Engineer: The target is a winged helix-turn-helix domain-containing protein from an unclassified Streptomyces.

Target sequence: MSTTPDKDKVRIVRWPLETAKREKCRELGALRILLVENGATPPLTADLREDWVRAPVSREDLEARVMALRAKAGTYRVPTLGVDGELQFDGGSVVLSPTEVAIVAELVRNYGSLVARESLAHLTDASRASRNALDLHMMRIRRRIAPLGLGISTAWGRGYLLQELTQGMPGQAGRAQTANGALTAG

Starting minibinder: PSSFNLEGMTREELKAFFERFAEEYNVDEDFERSFEFQSNQFDDDDLPLVLAMFFEEIVREAQ

Predicted structure:
């Protein structure tokens, strides 16, 4: 039986008694379930790593909530970038050059969200370089990180975003379930 | 409130308590795997609360 990494262990936070613990867990990105006690008003959940149940809770119900919480967190994996320039994702890693580290750090900080070209251009040695210098760096970064299953999408004229190359479940050939943009996965 | 006060127990003390509880209440042989499963899912600081809720449920169902 495999052990759960500490970062994936679920915290129990007594609500509303332990508000400081809730904030600490949120800052650390820790999975947590708020245990709502004594008839208190349930919380507005802060993010995808948080859920709540009303006390008393059966073991079956608590386990179901833990499983649901882990399923949501498991489909939202985030790359990590170390101070030594090591980018880690999905069990693999690559080492980035100093210029690549600066750019990728900003993309990781905003993982899954668009980062404006202006925000990234200041991280290159582009005192006299054309607008194309950033694009060349992006091409090199894309090649370097692809073995991890990560890609960089370009929104023409706007910027770049770091995302997982394959967003579907295993066995789906990259086809999204939406026909024309009206429905999106979560 | 829980009839079980497990606050301050170490993981080893909790496991020993769990095993004695399982024997007393004739919990089936998969119960020890359940302790390992539960203790692996939750932070050690939260195990006293989680296990107290679990034991309270079993006592309630036995009555």
């Amino acid at each position: 039986m495999s052990t759960t990494p500490d970062k994936d262990k679920v915290r129990i936070v007594r609500w509303p008694l332990e508000t400081a613990k809730r904030e600490k867990c949120r800052e650390l990105g820790a999975l947590r379930i708020l245990l709502v006690e004594n008839g208190a008003t349930p919380p507005l959940t802060a993010d995808l790593r948080e859920d709540w149940v009303r006390a008393p809770v059966s073991r079956e119900d608590l386990e179901a909530r833990v499983m649901a919480l882990r399923a949501k967190a498991g489909t939202y994996r985030v790359p990590t970038l170390g101070v030594d320039g090591e980018l880690q994702f999905d069990g693999g890693s690559v080492v980035l050059s100093p210029t690549e580290v600066a750019i990728v750090a900003e993309l990781v900080r905003n993982y899954g969200s668009l980062v404006a070209r202006e925000s990234l251009a200041h991280l290159t040695d582009a005192s006299r370089a054309s607008r194309n210098a950033l694009d060349l760096h992006m091409m090199r970064i894309r090649r370097r990180i692809a073995p991890l299953g990560l890609g960089i999408s370009t929104a023409w004229g706007r910027g770049y975003l770091l995302q997982e190359l394959t967003q579907g479940m295993p066995g789906q050939a990259g086809r999204a379930q939406t026909a024309n943009g009206a429905l999106t996965a979560g | 409130p829980s009839s079980f006060n497990l606050e301050g127990m170490t993981r080893e003390e909790l496991k020993a308590f769990f095993e004695r509880f399982a024997e007393e209440y004739n919990v089936d042989e998969d119960f020890e795997r359940s302790f390992e499963f539960q203790s692996n899912q939750f932070d050690d600081d939260d195990l006293p609360l989680v296990l107290a809720m679990f034991f309270e449920e079993i006592v309630r169902e036995a009555q």

All structures and outcomes here are computed predictions, with nothing measured in a lab.

The first step is Q38Y/Q41N/F54Y. Binder Q38 hydrogen-bonds to target E63, Q41 to target V10 and R70, and F54 packs against target R59. Does the variant gain or lose affinity?

Analyst: Neither; predicted affinity is conserved. Y38 only grazes R59 and E63, N41 keeps both partners and adds target V66, and Y54 stays on R59. Small gains and losses may cancel.

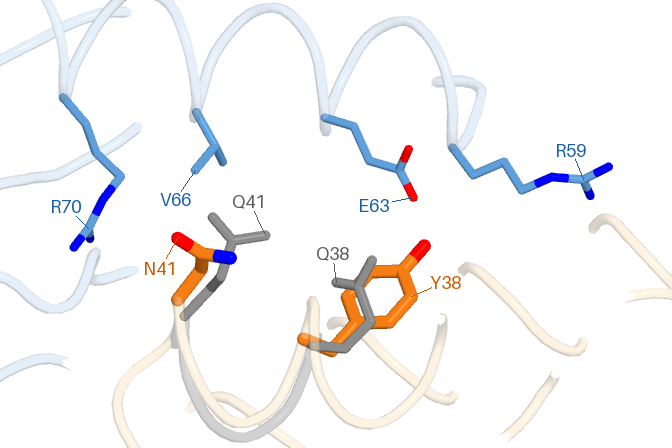
Q41N and Q38Y near target R59, E63, V66 and R70, with old side chains gray, new ones orange and target residues blue. Each close-up shows one of several predicted models, with close polar atoms joined by dashes; only those that persist from model to model count as bonds in the text.

Engineer: Does Q38N/N40S/D46L improve affinity? Binder Q38 bonds to target E63 and N40 to target T4, while D46 touches target R11, hydrogen-bonds to the I12 backbone and pairs with K21.

Analyst: No, predicted affinity drops sharply, and no reliable pose emerges. Leucine cannot make D46's polar bonds, a plausible cause, though the mutations aren't separated.

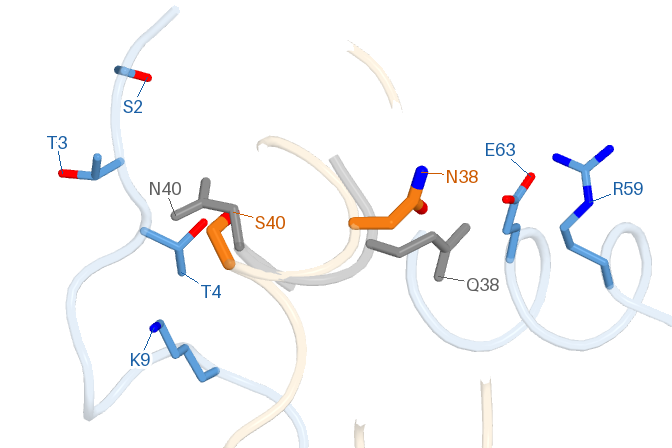
N40S and Q38N overlaid on the parent's pose, near target T4, K9, R59 and E63.

Engineer: Binder N40 bonds to target T4, and L49 rests on target R14. What's the binding outcome of N40T/L49D?

Analyst: A predicted reduction. T40 merely brushes target K9, D49 hardly reaches R14, and binder D43 loses its salt bridge to target R11. Either mutation could be responsible.

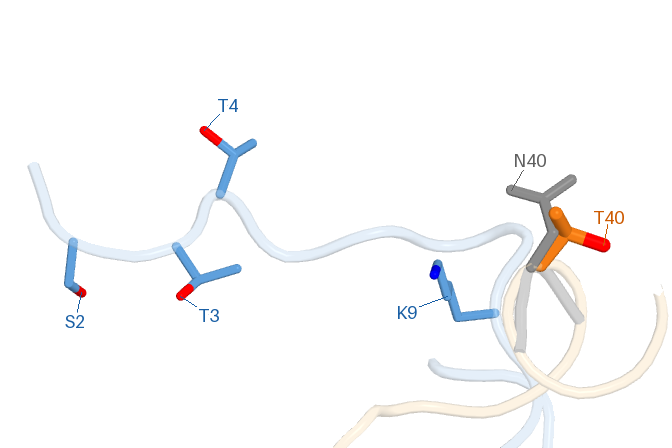
N40T beside target T3, T4 and K9.

Engineer: Is P1E a gain or a loss? The binder's first residue has no stable target contact.

Analyst: A wash, as modelled. Glutamate finds no lasting partner either, which probably explains it.

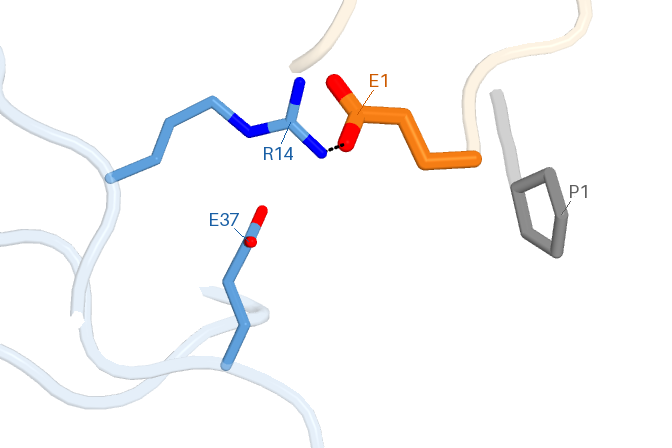
P1E with target R14 and E37.

Engineer: Binder D43, in the loop before helix 3, pairs backbones with target V10 and forms a salt bridge with target R11. Does D43E gain or lose affinity?

Analyst: Neither, by the prediction. The pose shifts, and E43 lies against R11, near the like-charged target D6, without either bond. Binder L49 picks up target L35, perhaps compensating.

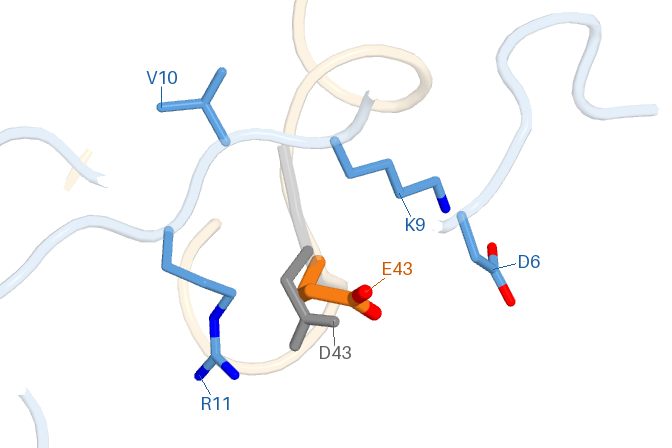
D43E among target D6, K9, V10 and R11.

Engineer: Binder M53, on helix 3, packs against target L35 and V57. Does M53S improve affinity?

Analyst: No, computed affinity drops. Serine hydrogen-bonds to the V57 backbone, but that seems a poor substitute for covering a hydrophobic patch.

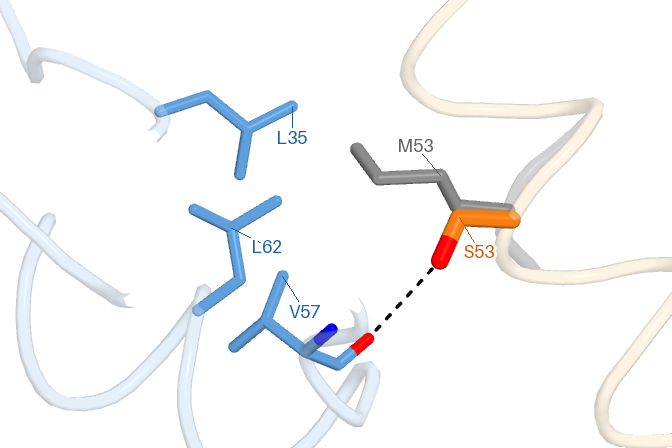
M53S with target L35, V57 and L62.

Engineer: What's the outcome of F54Y alone? That binder ring lies against target R59.

Analyst: A predicted improvement, so this becomes the parent. Y54 still packs on R59, the pose shifts, and binder Q41 loses its backbone bond to target R70. These contacts don't explain the gain. The accompanying mutations may have masked it in the first step.

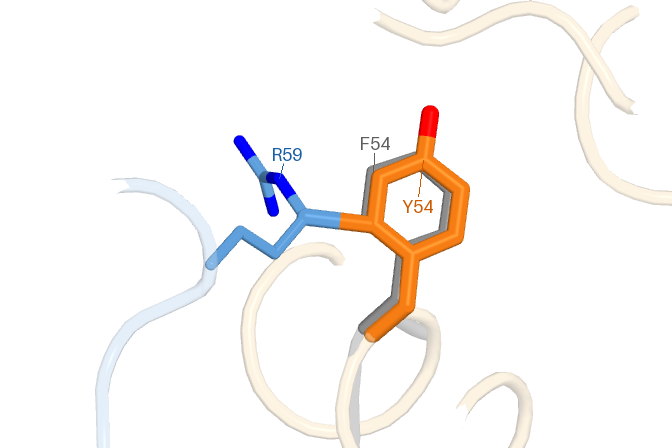
F54Y against target R59.

Engineer: Is D43R a gain or a loss? Binder D43 still holds target V10 and R11.

Analyst: A large predicted loss, with no dependable pose. Glutamate was tolerated without the salt bridge, so the likelier problem is a bulky positive side chain beside target R11 and K9.

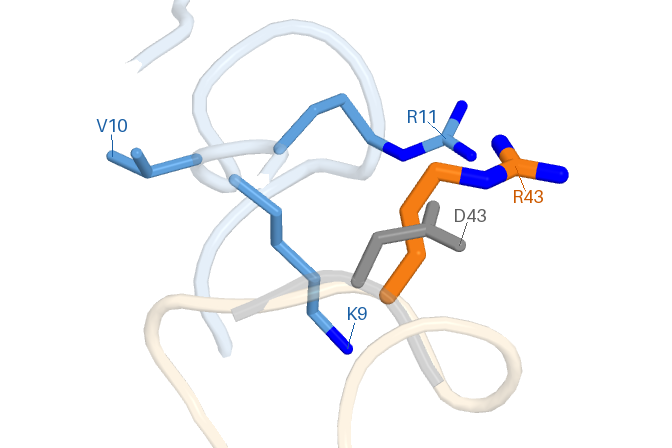
D43R overlaid on the parent's pose, near target K9, V10 and R11.

Engineer: Binder F42 nestles among target V10, I12, L62 and V66, M53 touches target L35, and Y54 target R59. Does F42E/M53D/Y54W gain or lose affinity?

Analyst: It is predicted to lose heavily, and the model cannot place it reliably. Two acids on hydrophobic surfaces would be costly to bury. Tryptophan's own effect is unknown.

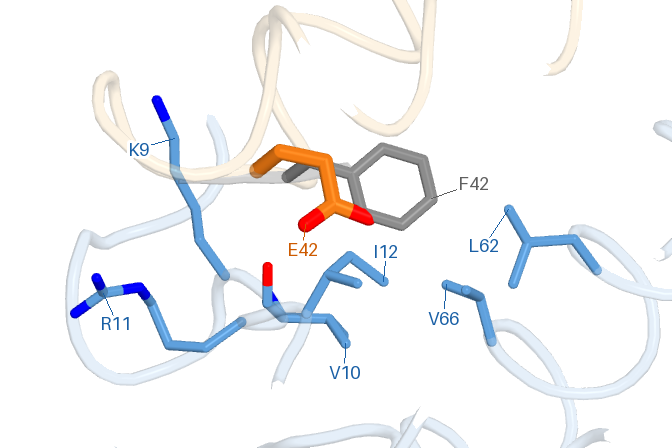
F42E overlaid on the parent's pose, near target V10, I12, L62 and V66.

Engineer: Does S2P/F31D/S39M improve affinity? Binder S2 and F31 have no persistent target contact, and S39 skims target K9.

Analyst: Yes, predicted affinity improves greatly, making this the parent. P2 has no stable contact and M39 still skims K9, but D31, on helix 2, forms a salt bridge with target R59. In the shifted pose, binder S34 bonds to target E63, and F37 packs on target V66 and M67. The charge pair may help anchor helix 2, though this step doesn't isolate it.

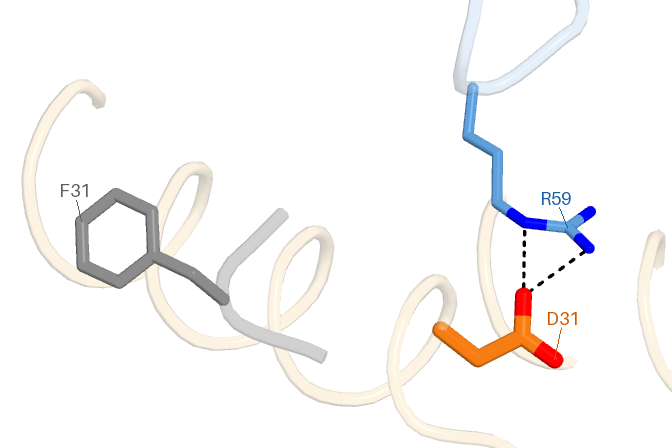
F31D and target R59, with the old binder overlaid on the new pose.

Engineer: Binder Q38 now just grazes target R59 and E63, while F42 fills its hydrophobic pocket. What's the outcome of Q38R/F42N?

Analyst: A large predicted reduction, without a credible pose. Asparagine would leave the pocket poorly filled, and arginine might repel R59. Their shares are unresolved.

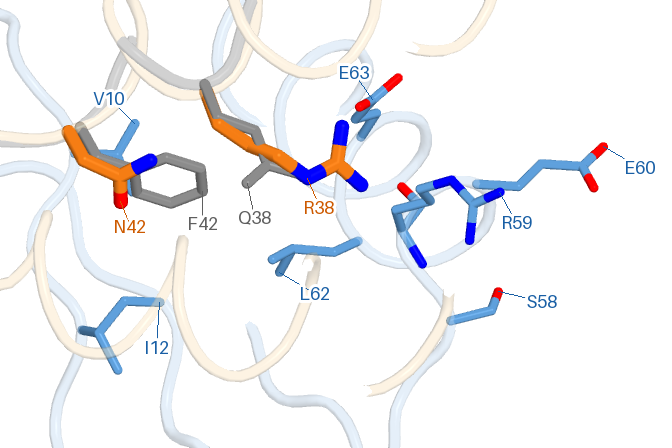
F42N and Q38R overlaid on the parent's pose, near target V10, I12, R59, L62 and E63.

Engineer: Is S3R/Q38A a gain or a loss? Binder S3 has no regular target contact, and Q38 only those glancing ones.

Analyst: A predicted gain, and both mutations carry forward. Neither new residue contacts the target steadily, while binder S34 switches from target E63 to R59. Alanine might stabilize helix 2 or relieve crowding, but the contacts give no clear explanation.

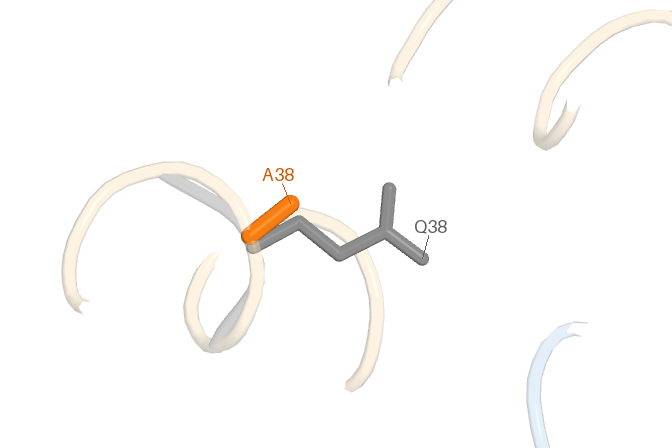
Q38A, with the old binder overlaid on the new pose and no target residue close enough to draw.

Engineer: Binder E29 has no steady target partner, and N40 hydrogen-bonds to target T4. Does E29K/N40F gain or lose affinity?

Analyst: Neither; modelled affinity holds, and the parent stays. K29 also lacks a partner, and F40 bonds through its backbone to target K9. The T4 bonds look dispensable, hinting that L49D mattered in the earlier N40T/L49D loss.

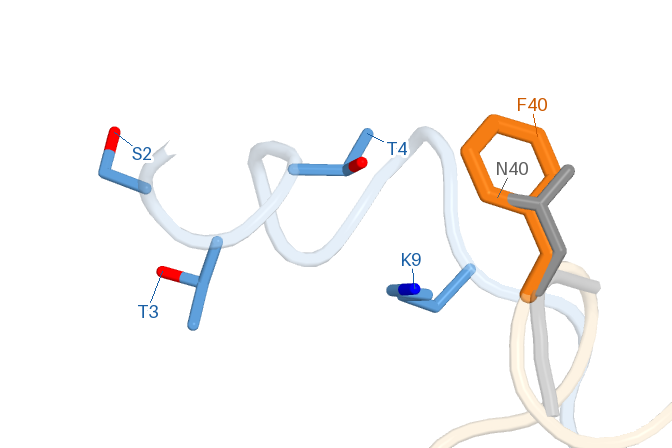
N40F beside target T3, T4 and K9.

Engineer: Binder D31 pairs with target R59. Does D31Y improve affinity?

Analyst: No, predicted affinity drops. Tyrosine packs on R59 without the salt bridge, and binder I58 and E61 lose their contacts with that arginine. This suggests that position 31 is better served by negative charge than by a ring.

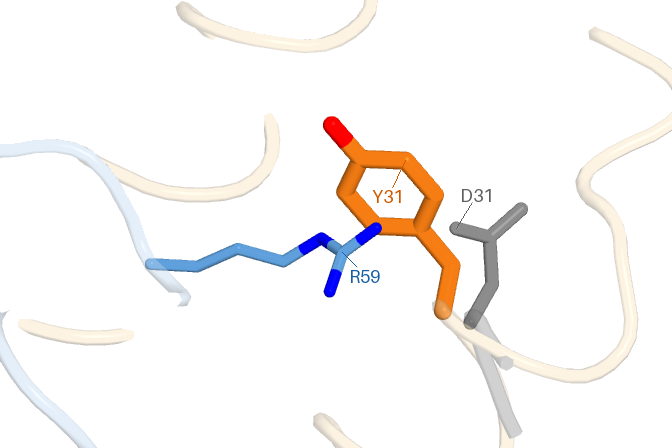
D31Y against target R59.

Engineer: What's the outcome of F42Y/D46N? Binder F42 occupies the pocket, and D46 engages target R11, I12 and K21.

Analyst: A large predicted reduction. Both keep their neighbours, but the K21 salt bridge becomes a hydrogen bond. The pose shifts, taking binder L49 off target R14 and M53 off target L35. A buried hydroxyl, the missing charge or both could be at fault.

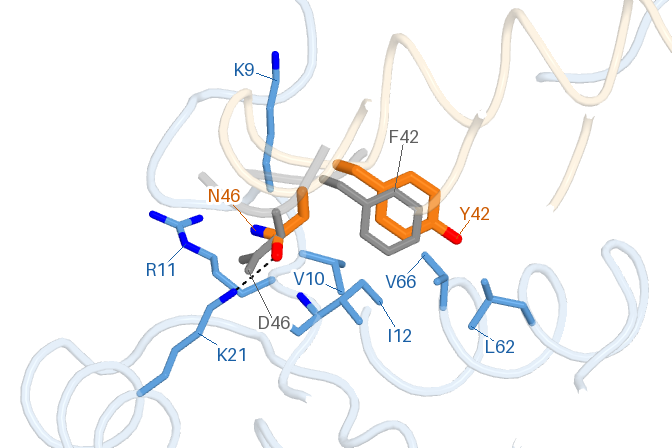
F42Y and D46N among target V10, R11, I12, K21, L62 and V66.

Engineer: Is F37Y/D46V a gain or a loss? Binder F37 covers target E63, V66 and M67, and D46 holds target R11, I12 and K21.

Analyst: A heavy predicted loss. Y37 retains only E63, and V46 only packing on I12. Binder D45 takes over K21, but Q41 loses its backbone bond to target V10. Both sites seem to fit less well, so neither mutation can be singled out.

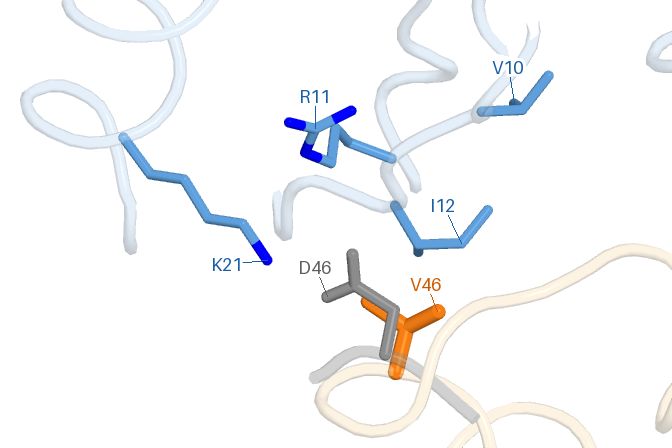
D46V near target V10, R11, I12 and K21.

Engineer: Which design is best overall?

Analyst: The parent carrying S2P/S3R/F31D/Q38A/S39M/F54Y, predicted to bind far better than the start: PPRFNLEGMTREELKAFFERFAEEYNVDEDDERSFEFAMNQFDDDDLPLVLAMYFEEIVREAQ

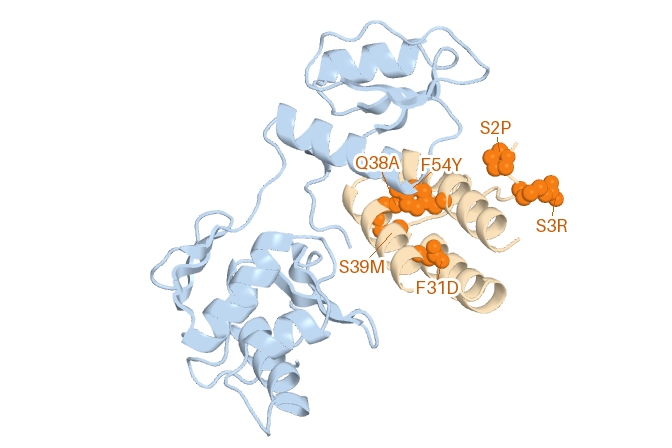
The final complex, with the target pale blue, the binder pale orange and side chains that differ from the start as orange spheres.

Engineer: What does this target want from a binder?

Analyst: The predictions favor a hydrophobic centre bordered by acids. Binder F42 fills the pocket of target V10, I12, L62 and V66, while F37 covers target V66 and M67. On helix 3, binder L49, V50 and M53 pack against target R14, I12 and L35, respectively.

Binder Q41 and D43 pair backbones with target V10. Position 43 accepts either acid, facing target R11, and D46 suits target K21 and the I12 backbone. Target R59 draws binder D31, E57 and E61, alongside Y54, which in the final model also hydrogen-bonds to target E63. Binder positions 1, 29 and 40 appear more forgiving, and alanine suffices at 38.

The predictions argue against arginine at 43, serine at 53 and tyrosine at 31. They also disfavor making F42 more polar or removing D46's charge, although those mutations always came with others.